Editing a minibinder against ADP-ribose glycohydrolase OARD1

The target is OARD1, an enzyme of jawed vertebrates that removes ADP-ribose from modified proteins.

Target sequence: MWAALGRALAAPRSALLGVPAAAGAVTIAHVTMATHFSKEQEERLRCVKGDLFSCPPQDALAHCISEDCRMGAGIARLFKEKFGGVRELLDQQKKTGEVAVLQRDDRYIYYLITKKKASHKPTYDSMRKSLEAMKAHSLNNGVTDISMPRIGCGLDGLDWNKVSAILGEVFEDTDIKITVYTL

Its binding site is built mostly from loops. One carries Arg70, Gly72, Ala73 and Gly74, another runs from Lys117 to Lys121, and a third holds Gly154, Leu155 and Gly157. A helix adds Arg77. The binder is a helical protein of 66 residues.

Starting binder: QLGGFTLEELFAHIEDPSPPVLRALEAMFGNEKIDDKMEEQVKDDPEKLDKFDRLLEIYKRWRVAQ

In silico complex, binder last:
């Protein structure tokens, strides 16, 4: 498998390899499929083993919840215990595909709204839309670093390979660093 | 009322959910009206709300394992 062929769907291979030049079109294909993540993408999206809540205190945090803001299970329960704010979140009236935001200890806590009810399963479409909303807020508010779990992949059952691809795509045109924590 | 269980009976099985209990959880959490109705019964009792959330986690773990 190789990243160059015919499917320049990924990151901006910027490049560098965008010129299959004189050899003819045949070399266009060499880069695309073998390199889903460039060195710059890996620097912007890191995986770390450890407790999410031990991340640098300046990092924004993100995780997924439902429109009803119940936060009764999984890591969402821990966010509720640590940051509270259920009424504050409900008052924002965010819908699936949007993001609710709290500010705590001089950093943002992002609540990606990926489903209507706590018992539902999110979709990749709702995840992407919520991530786009988070990107927009982060760029408008000077956020440079975001720490998160493998969003959508625990009790919500999404495939991390697909979610991480969505993360890379949504944030590829930014300098925002994303750190993903696993235990 | 839920697959032959009351909500209190479901609470008693949190530590050891059998297949009939799991089917009852699916009937409850898989139906928005039933889910909302049962949540309304416990929303003002912190201890029961905690147990309700533990049942939800059991259901989600079962759903992922399917």

All structures and effects on binding described here are computed, not measured. Each round makes one edit to the template, meaning the best design so far, and is judged against it.

Round 1. The predicted binding call for aspartate 35 to glutamate is a large gain. In the binder's third helix, Asp35 hydrogen-bonds to target Ser119. Glu35 keeps that bond and also rests against target Lys117, although binder Glu32 loses its hold on target His120. The extra methylene probably lets the acid serve both the serine and the lysine. This variant becomes the template.

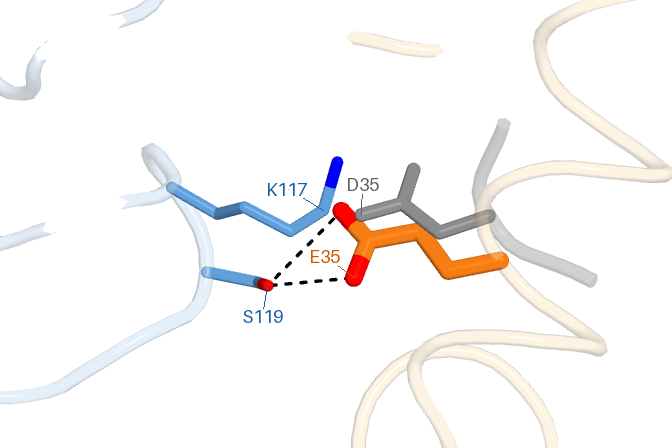
Aspartate 35 to glutamate beside target Lys117 and Ser119, with the old side chain gray, the new one orange and target residues blue. In every panel, a dashed line is a polar contact in that particular model; the text counts only contacts that most of the models share.

Round 2. With glutamate 35 to leucine, the modelled interaction with the target suffers greatly. Glu35 touches target Lys117 and bonds to Ser119, whereas the leucine variant has no reliable placement on the target. Leucine's side chain cannot hydrogen-bond, which likely makes it a poor partner for this polar loop. Glu35 stays.

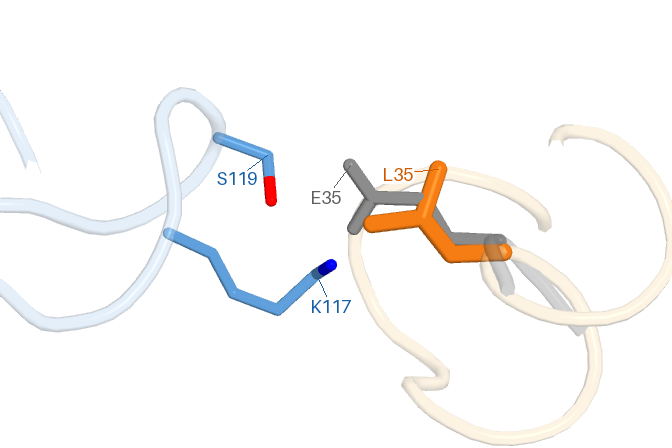
Glutamate 35 to leucine, with the variant laid onto the earlier design's pose, near target Lys117 and Ser119.

Round 3. Predicted affinity following lysine 60 to leucine turns out higher. Lys60, in the binder's fourth helix, lies against target Leu155 and bonds to the backbone of Ala118, but sits near the like charge of target Lys115. Leu60 gives up the bond and nestles against Ser119 and Leu155, while binder Arg63 picks up a bond to the target's His120 backbone. Removing the repulsion while keeping a nonpolar contact plausibly outweighs the lost bond. Leu60 joins the template.

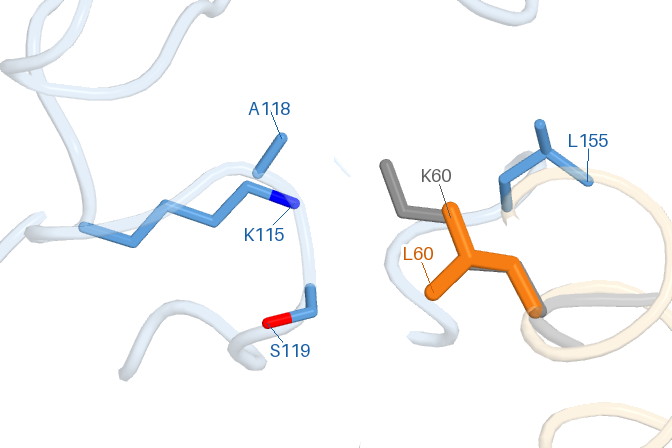
Lysine 60 to leucine among target Lys115, Ala118, Ser119 and Leu155.

Round 4. The computed effect of phenylalanine 29 to asparagine on binding is a large reduction. Phe29, in the second helix, leans on target Ser119. Asn29 keeps that contact and adds hydrogen bonds to the serine, but other binder residues rearrange. Glu35 trades Ser119 for His120, Glu32 leaves Lys117, and Glu39 loses its salt bridge to target Arg70 and ends up near the like-charged Asp68. The new bonds seem to cost more than they bring, and Phe29 remains.

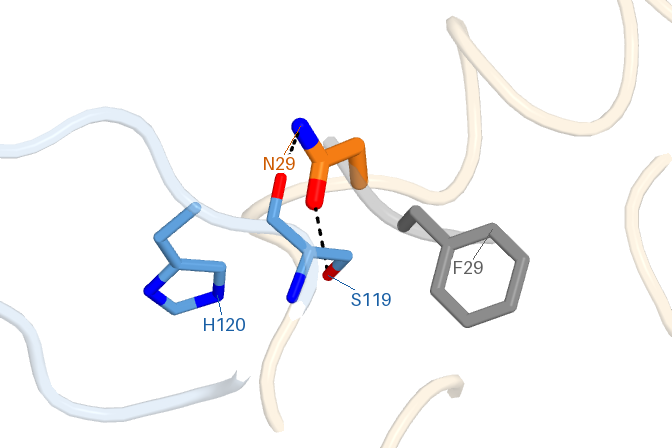
Phenylalanine 29 to asparagine, with the old binder laid onto the new pose, near target Ser119 and His120.

Round 5. For glutamate 57 to leucine, the predicted call is a large loss. Glu57, in the fourth helix, lies against target Ala73 and Leu155. Leu57 keeps only Leu155, and the binder shifts on the target. Nonpolar neighbours might seem to invite leucine, but target Arg77 is also nearby and may favor an acid. The edit is dropped.

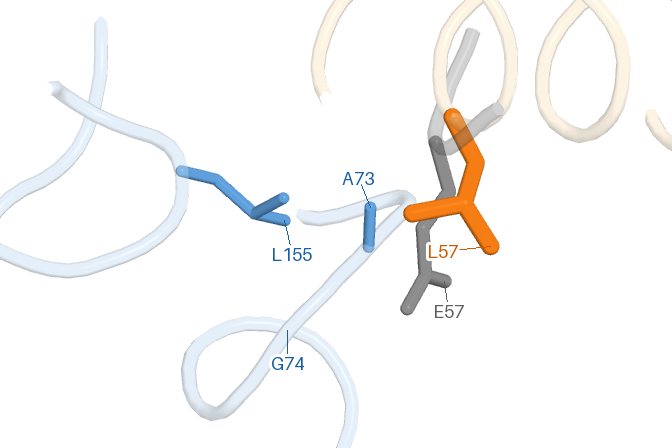
Glutamate 57 to leucine near target Ala73, Gly74 and Leu155.

Round 6. The predicted interaction between the target and the glutamate 57 to lysine variant suffers severely. The glutamate's contacts with target Ala73 and Leu155 give way to a complex too uncertain to interpret. Lysine offers a long, flexible chain but the opposite charge, so this result and the leucine one together suggest that the carboxylate matters. Glu57 is retained.

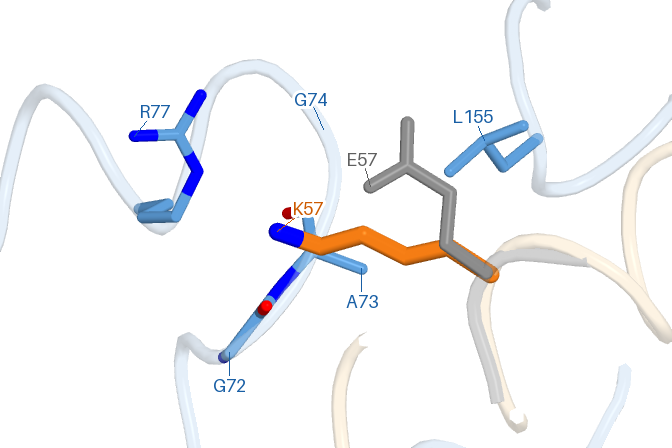
Glutamate 57 to lysine, with the variant laid onto the earlier design's pose, near target Ala73, Arg77 and Leu155.

Round 7. After aspartate 53 to alanine, modelled affinity is far lower. Asp53, a turn earlier in the same helix, forms a salt bridge with target Arg70 and sits against Gly72. With alanine, no dependable binding arrangement emerges. A methyl group cannot pair with arginine, so the aspartate probably acts as an anchor. The template keeps it.

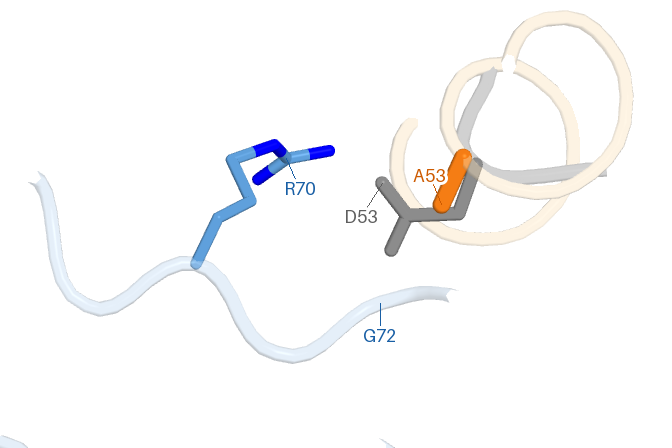
Aspartate 53 to alanine, with the variant laid onto the earlier design's pose, beside target Arg70 and Gly72.

Round 8. The effect of leucine 56 to tyrosine, judged against the template, is a sharp reduction in predicted binding. Leu56, also in the fourth helix, fits against target Ala118 and Ser119. The tyrosine variant fails to settle convincingly on the target, perhaps because a long, rigid ring needs more room than the loops allow. Leu56 stays.

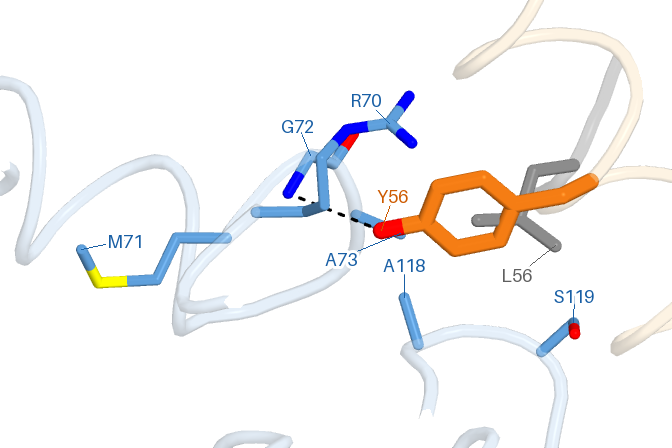
Leucine 56 to tyrosine near target Arg70, Gly72, Ala118 and Ser119.

Round 9. The computed binding call for leucine 60 to threonine is a heavy loss. Leu60 contacts target Ser119 and Leu155, while Thr60 only grazes Leu155, and binder Arg63 loses its bond to the target's His120 backbone. Threonine also avoids lysine's positive charge, so that alone is not enough. The position seems to need leucine's nonpolar reach as well, and Leu60 is kept.

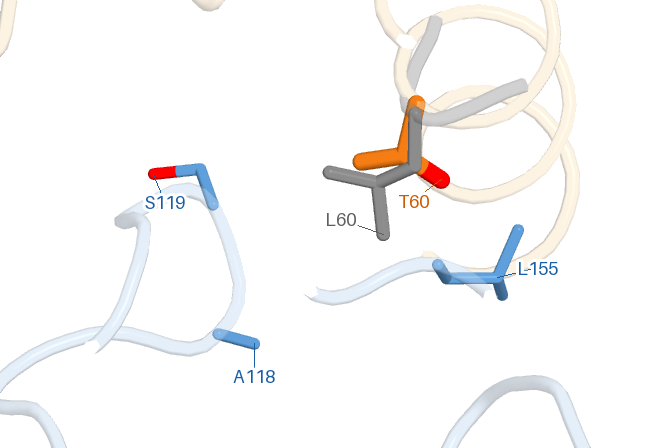
Leucine 60 to threonine near target Ala118, Ser119 and Leu155.

Round 10. With glutamate 35 to valine, the interaction is predicted to suffer badly. Val35 hardly reaches target Lys117 or Ser119, both of which the glutamate engages. Binder Glu32 gains a hydrogen bond to target His120 but leaves Lys117. Valine appears to lack both the length and the polar tip for this loop, and the template is unchanged.

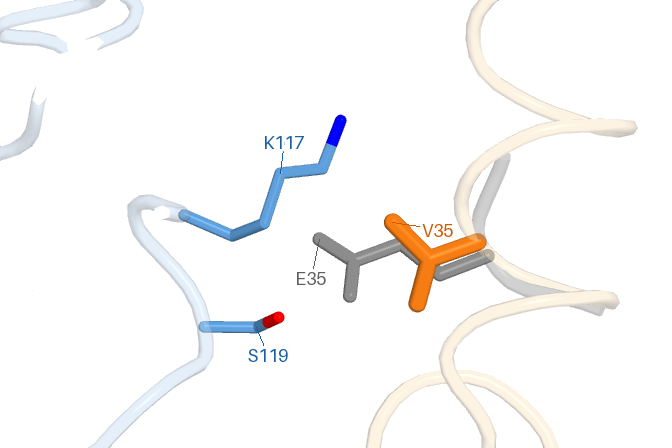
Glutamate 35 to valine, with the old binder laid onto the new pose, near target Lys117 and Ser119.

Round 11. Expected affinity following glutamate 32 to tyrosine turns out much lower. In the current template, Glu32 of the third helix rests on target Lys117 and His120. Tyr32 makes no lasting contact with the target. A bulky, neutral ring presumably suits this lysine-rich loop less well than an acid does. The edit is discarded.

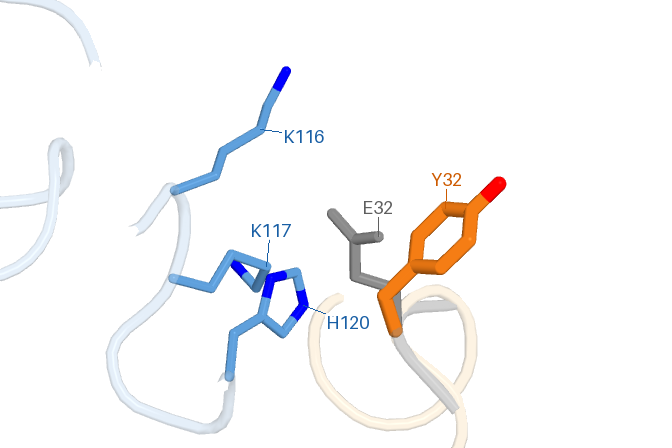
Glutamate 32 to tyrosine near target Lys116, Lys117 and His120.

Round 12. The modelled effect of leucine 60 to phenylalanine is a steep reduction in binding. Phe60 keeps the leucine's contacts with target Ser119 and Leu155 and adds Ala73 and Ala118, so its own contacts do not explain the result. As with threonine, binder Arg63 loses its bond to the target's His120 backbone, hinting that the ring disturbs the fit nearby. Touching more of the target need not help, and Leu60 remains.

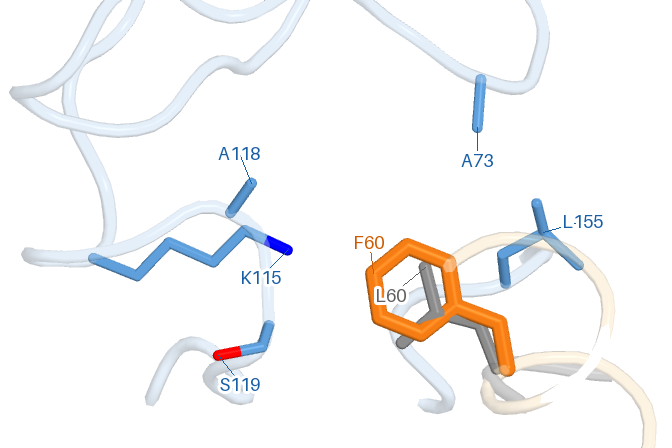
Leucine 60 to phenylalanine among target Ala73, Ala118, Ser119 and Leu155.

Round 13. For glutamate 35 to methionine, the predicted call is a large loss. Met35 merely brushes target Ser119, without the glutamate's hydrogen bond or its Lys117 contact, although binder Glu32 gains a bond to target His120. Methionine is long and flexible, so reach alone does not seem to suffice. Together with leucine and valine, it points to the value of the acidic tip. Glu35 stays.

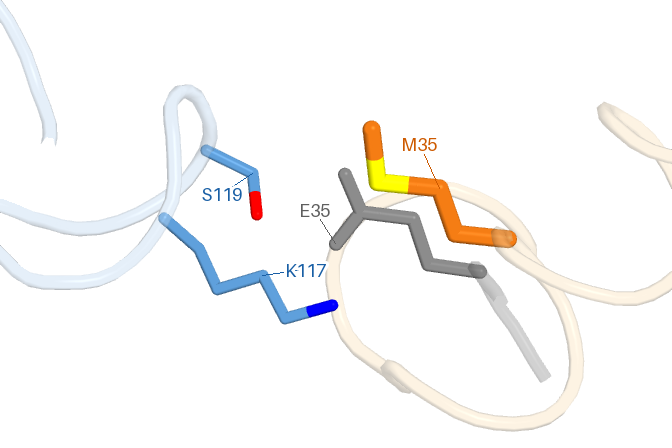
Glutamate 35 to methionine near target Lys117 and Ser119.

Round 14. The computed interaction between the target and the glutamate 32 to aspartate variant benefits. Glu32 rests on target Lys117 and His120, while Asp32 keeps the lysine contact and forms a hydrogen bond to the histidine. The shorter chain probably positions the same charge better, now that this bond comes with Glu35 and the Lys117 contact intact. Asp32 enters the template.

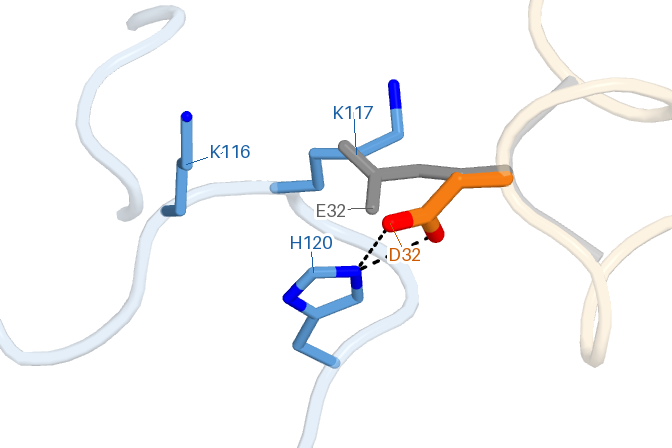
Glutamate 32 to aspartate near target Lys116, Lys117 and His120.

Round 15. Predicted affinity following alanine 12 to glutamate is about unchanged. The position lies in the binder's first helix, away from the interface, and neither residue holds any steady contact with the target. An added acid seems to offer little without a partner within reach. The template keeps Ala12.

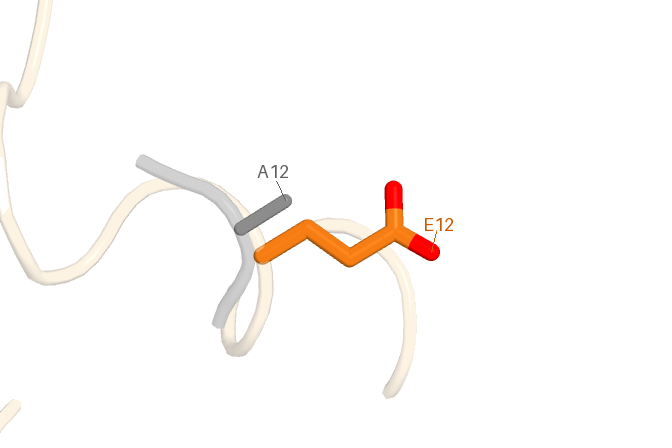
Alanine 12 to glutamate, with no target residue close enough to be drawn.

Round 16. The effect of arginine 63 to leucine on predicted binding is a reduction. Near the end of the fourth helix, Arg63 hydrogen-bonds to the backbone of target Ser119 and His120 and lies along Lys121. Leu63 keeps none of these contacts, probably because it is shorter and its side chain cannot donate hydrogen bonds. Arg63 is retained.

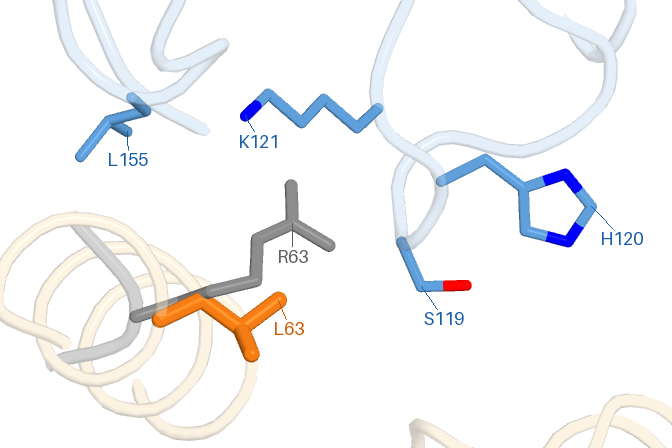
Arginine 63 to leucine near target Ser119, His120 and Lys121.

The best design overall carries aspartate 35 to glutamate, lysine 60 to leucine and glutamate 32 to aspartate. It is predicted to bind far better than the starting binder, with a confidently modelled interface.

Final binder: QLGGFTLEELFAHIEDPSPPVLRALEAMFGNDKIEDKMEEQVKDDPEKLDKFDRLLEIYLRWRVAQ

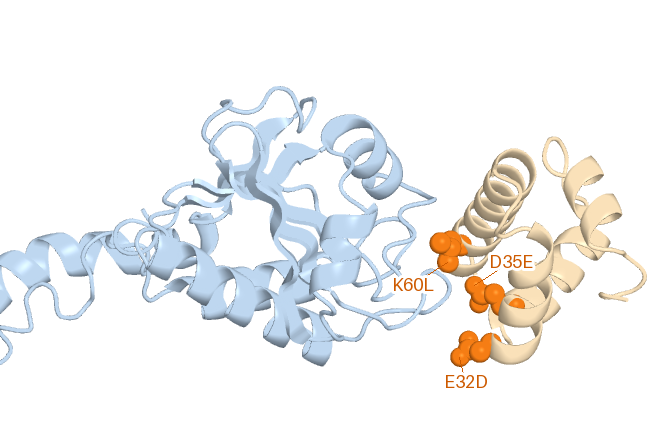
The whole final complex, with the target pale blue, the binder pale orange and the side chains that differ from the start as orange spheres.

Against this target, the predictions favor acids of the proper length facing the basic, polar loops. Binder position 35 does best as glutamate, reaching target Lys117 and Ser119, while position 32 does best as the shorter aspartate, bonding to His120. Binder Asp53 pairs with target Arg70, and Glu57 lies on Ala73 and Leu155, also pairing with Arg77 in the final model. Binder Asp36, Glu39 and Asp50 form salt bridges with target Lys117, Arg70 and Arg77 respectively, though no round tests them.

Between the loops, the predictions favor medium-sized nonpolar side chains: binder Leu56 against target Ala118 and Ser119, and Leu60 against Leu155, which the untested Arg61 and Val64 also touch. They favor keeping binder Phe29 on target Ser119, and Arg63 for its bonds to that loop's backbone.

They disfavor replacing the tested interface acids with nonpolar or positive residues, placing aromatic rings at binder positions 32, 56 or 60, and using threonine or lysine at 60. A new contact appears worthwhile only when the surrounding interface can accommodate it.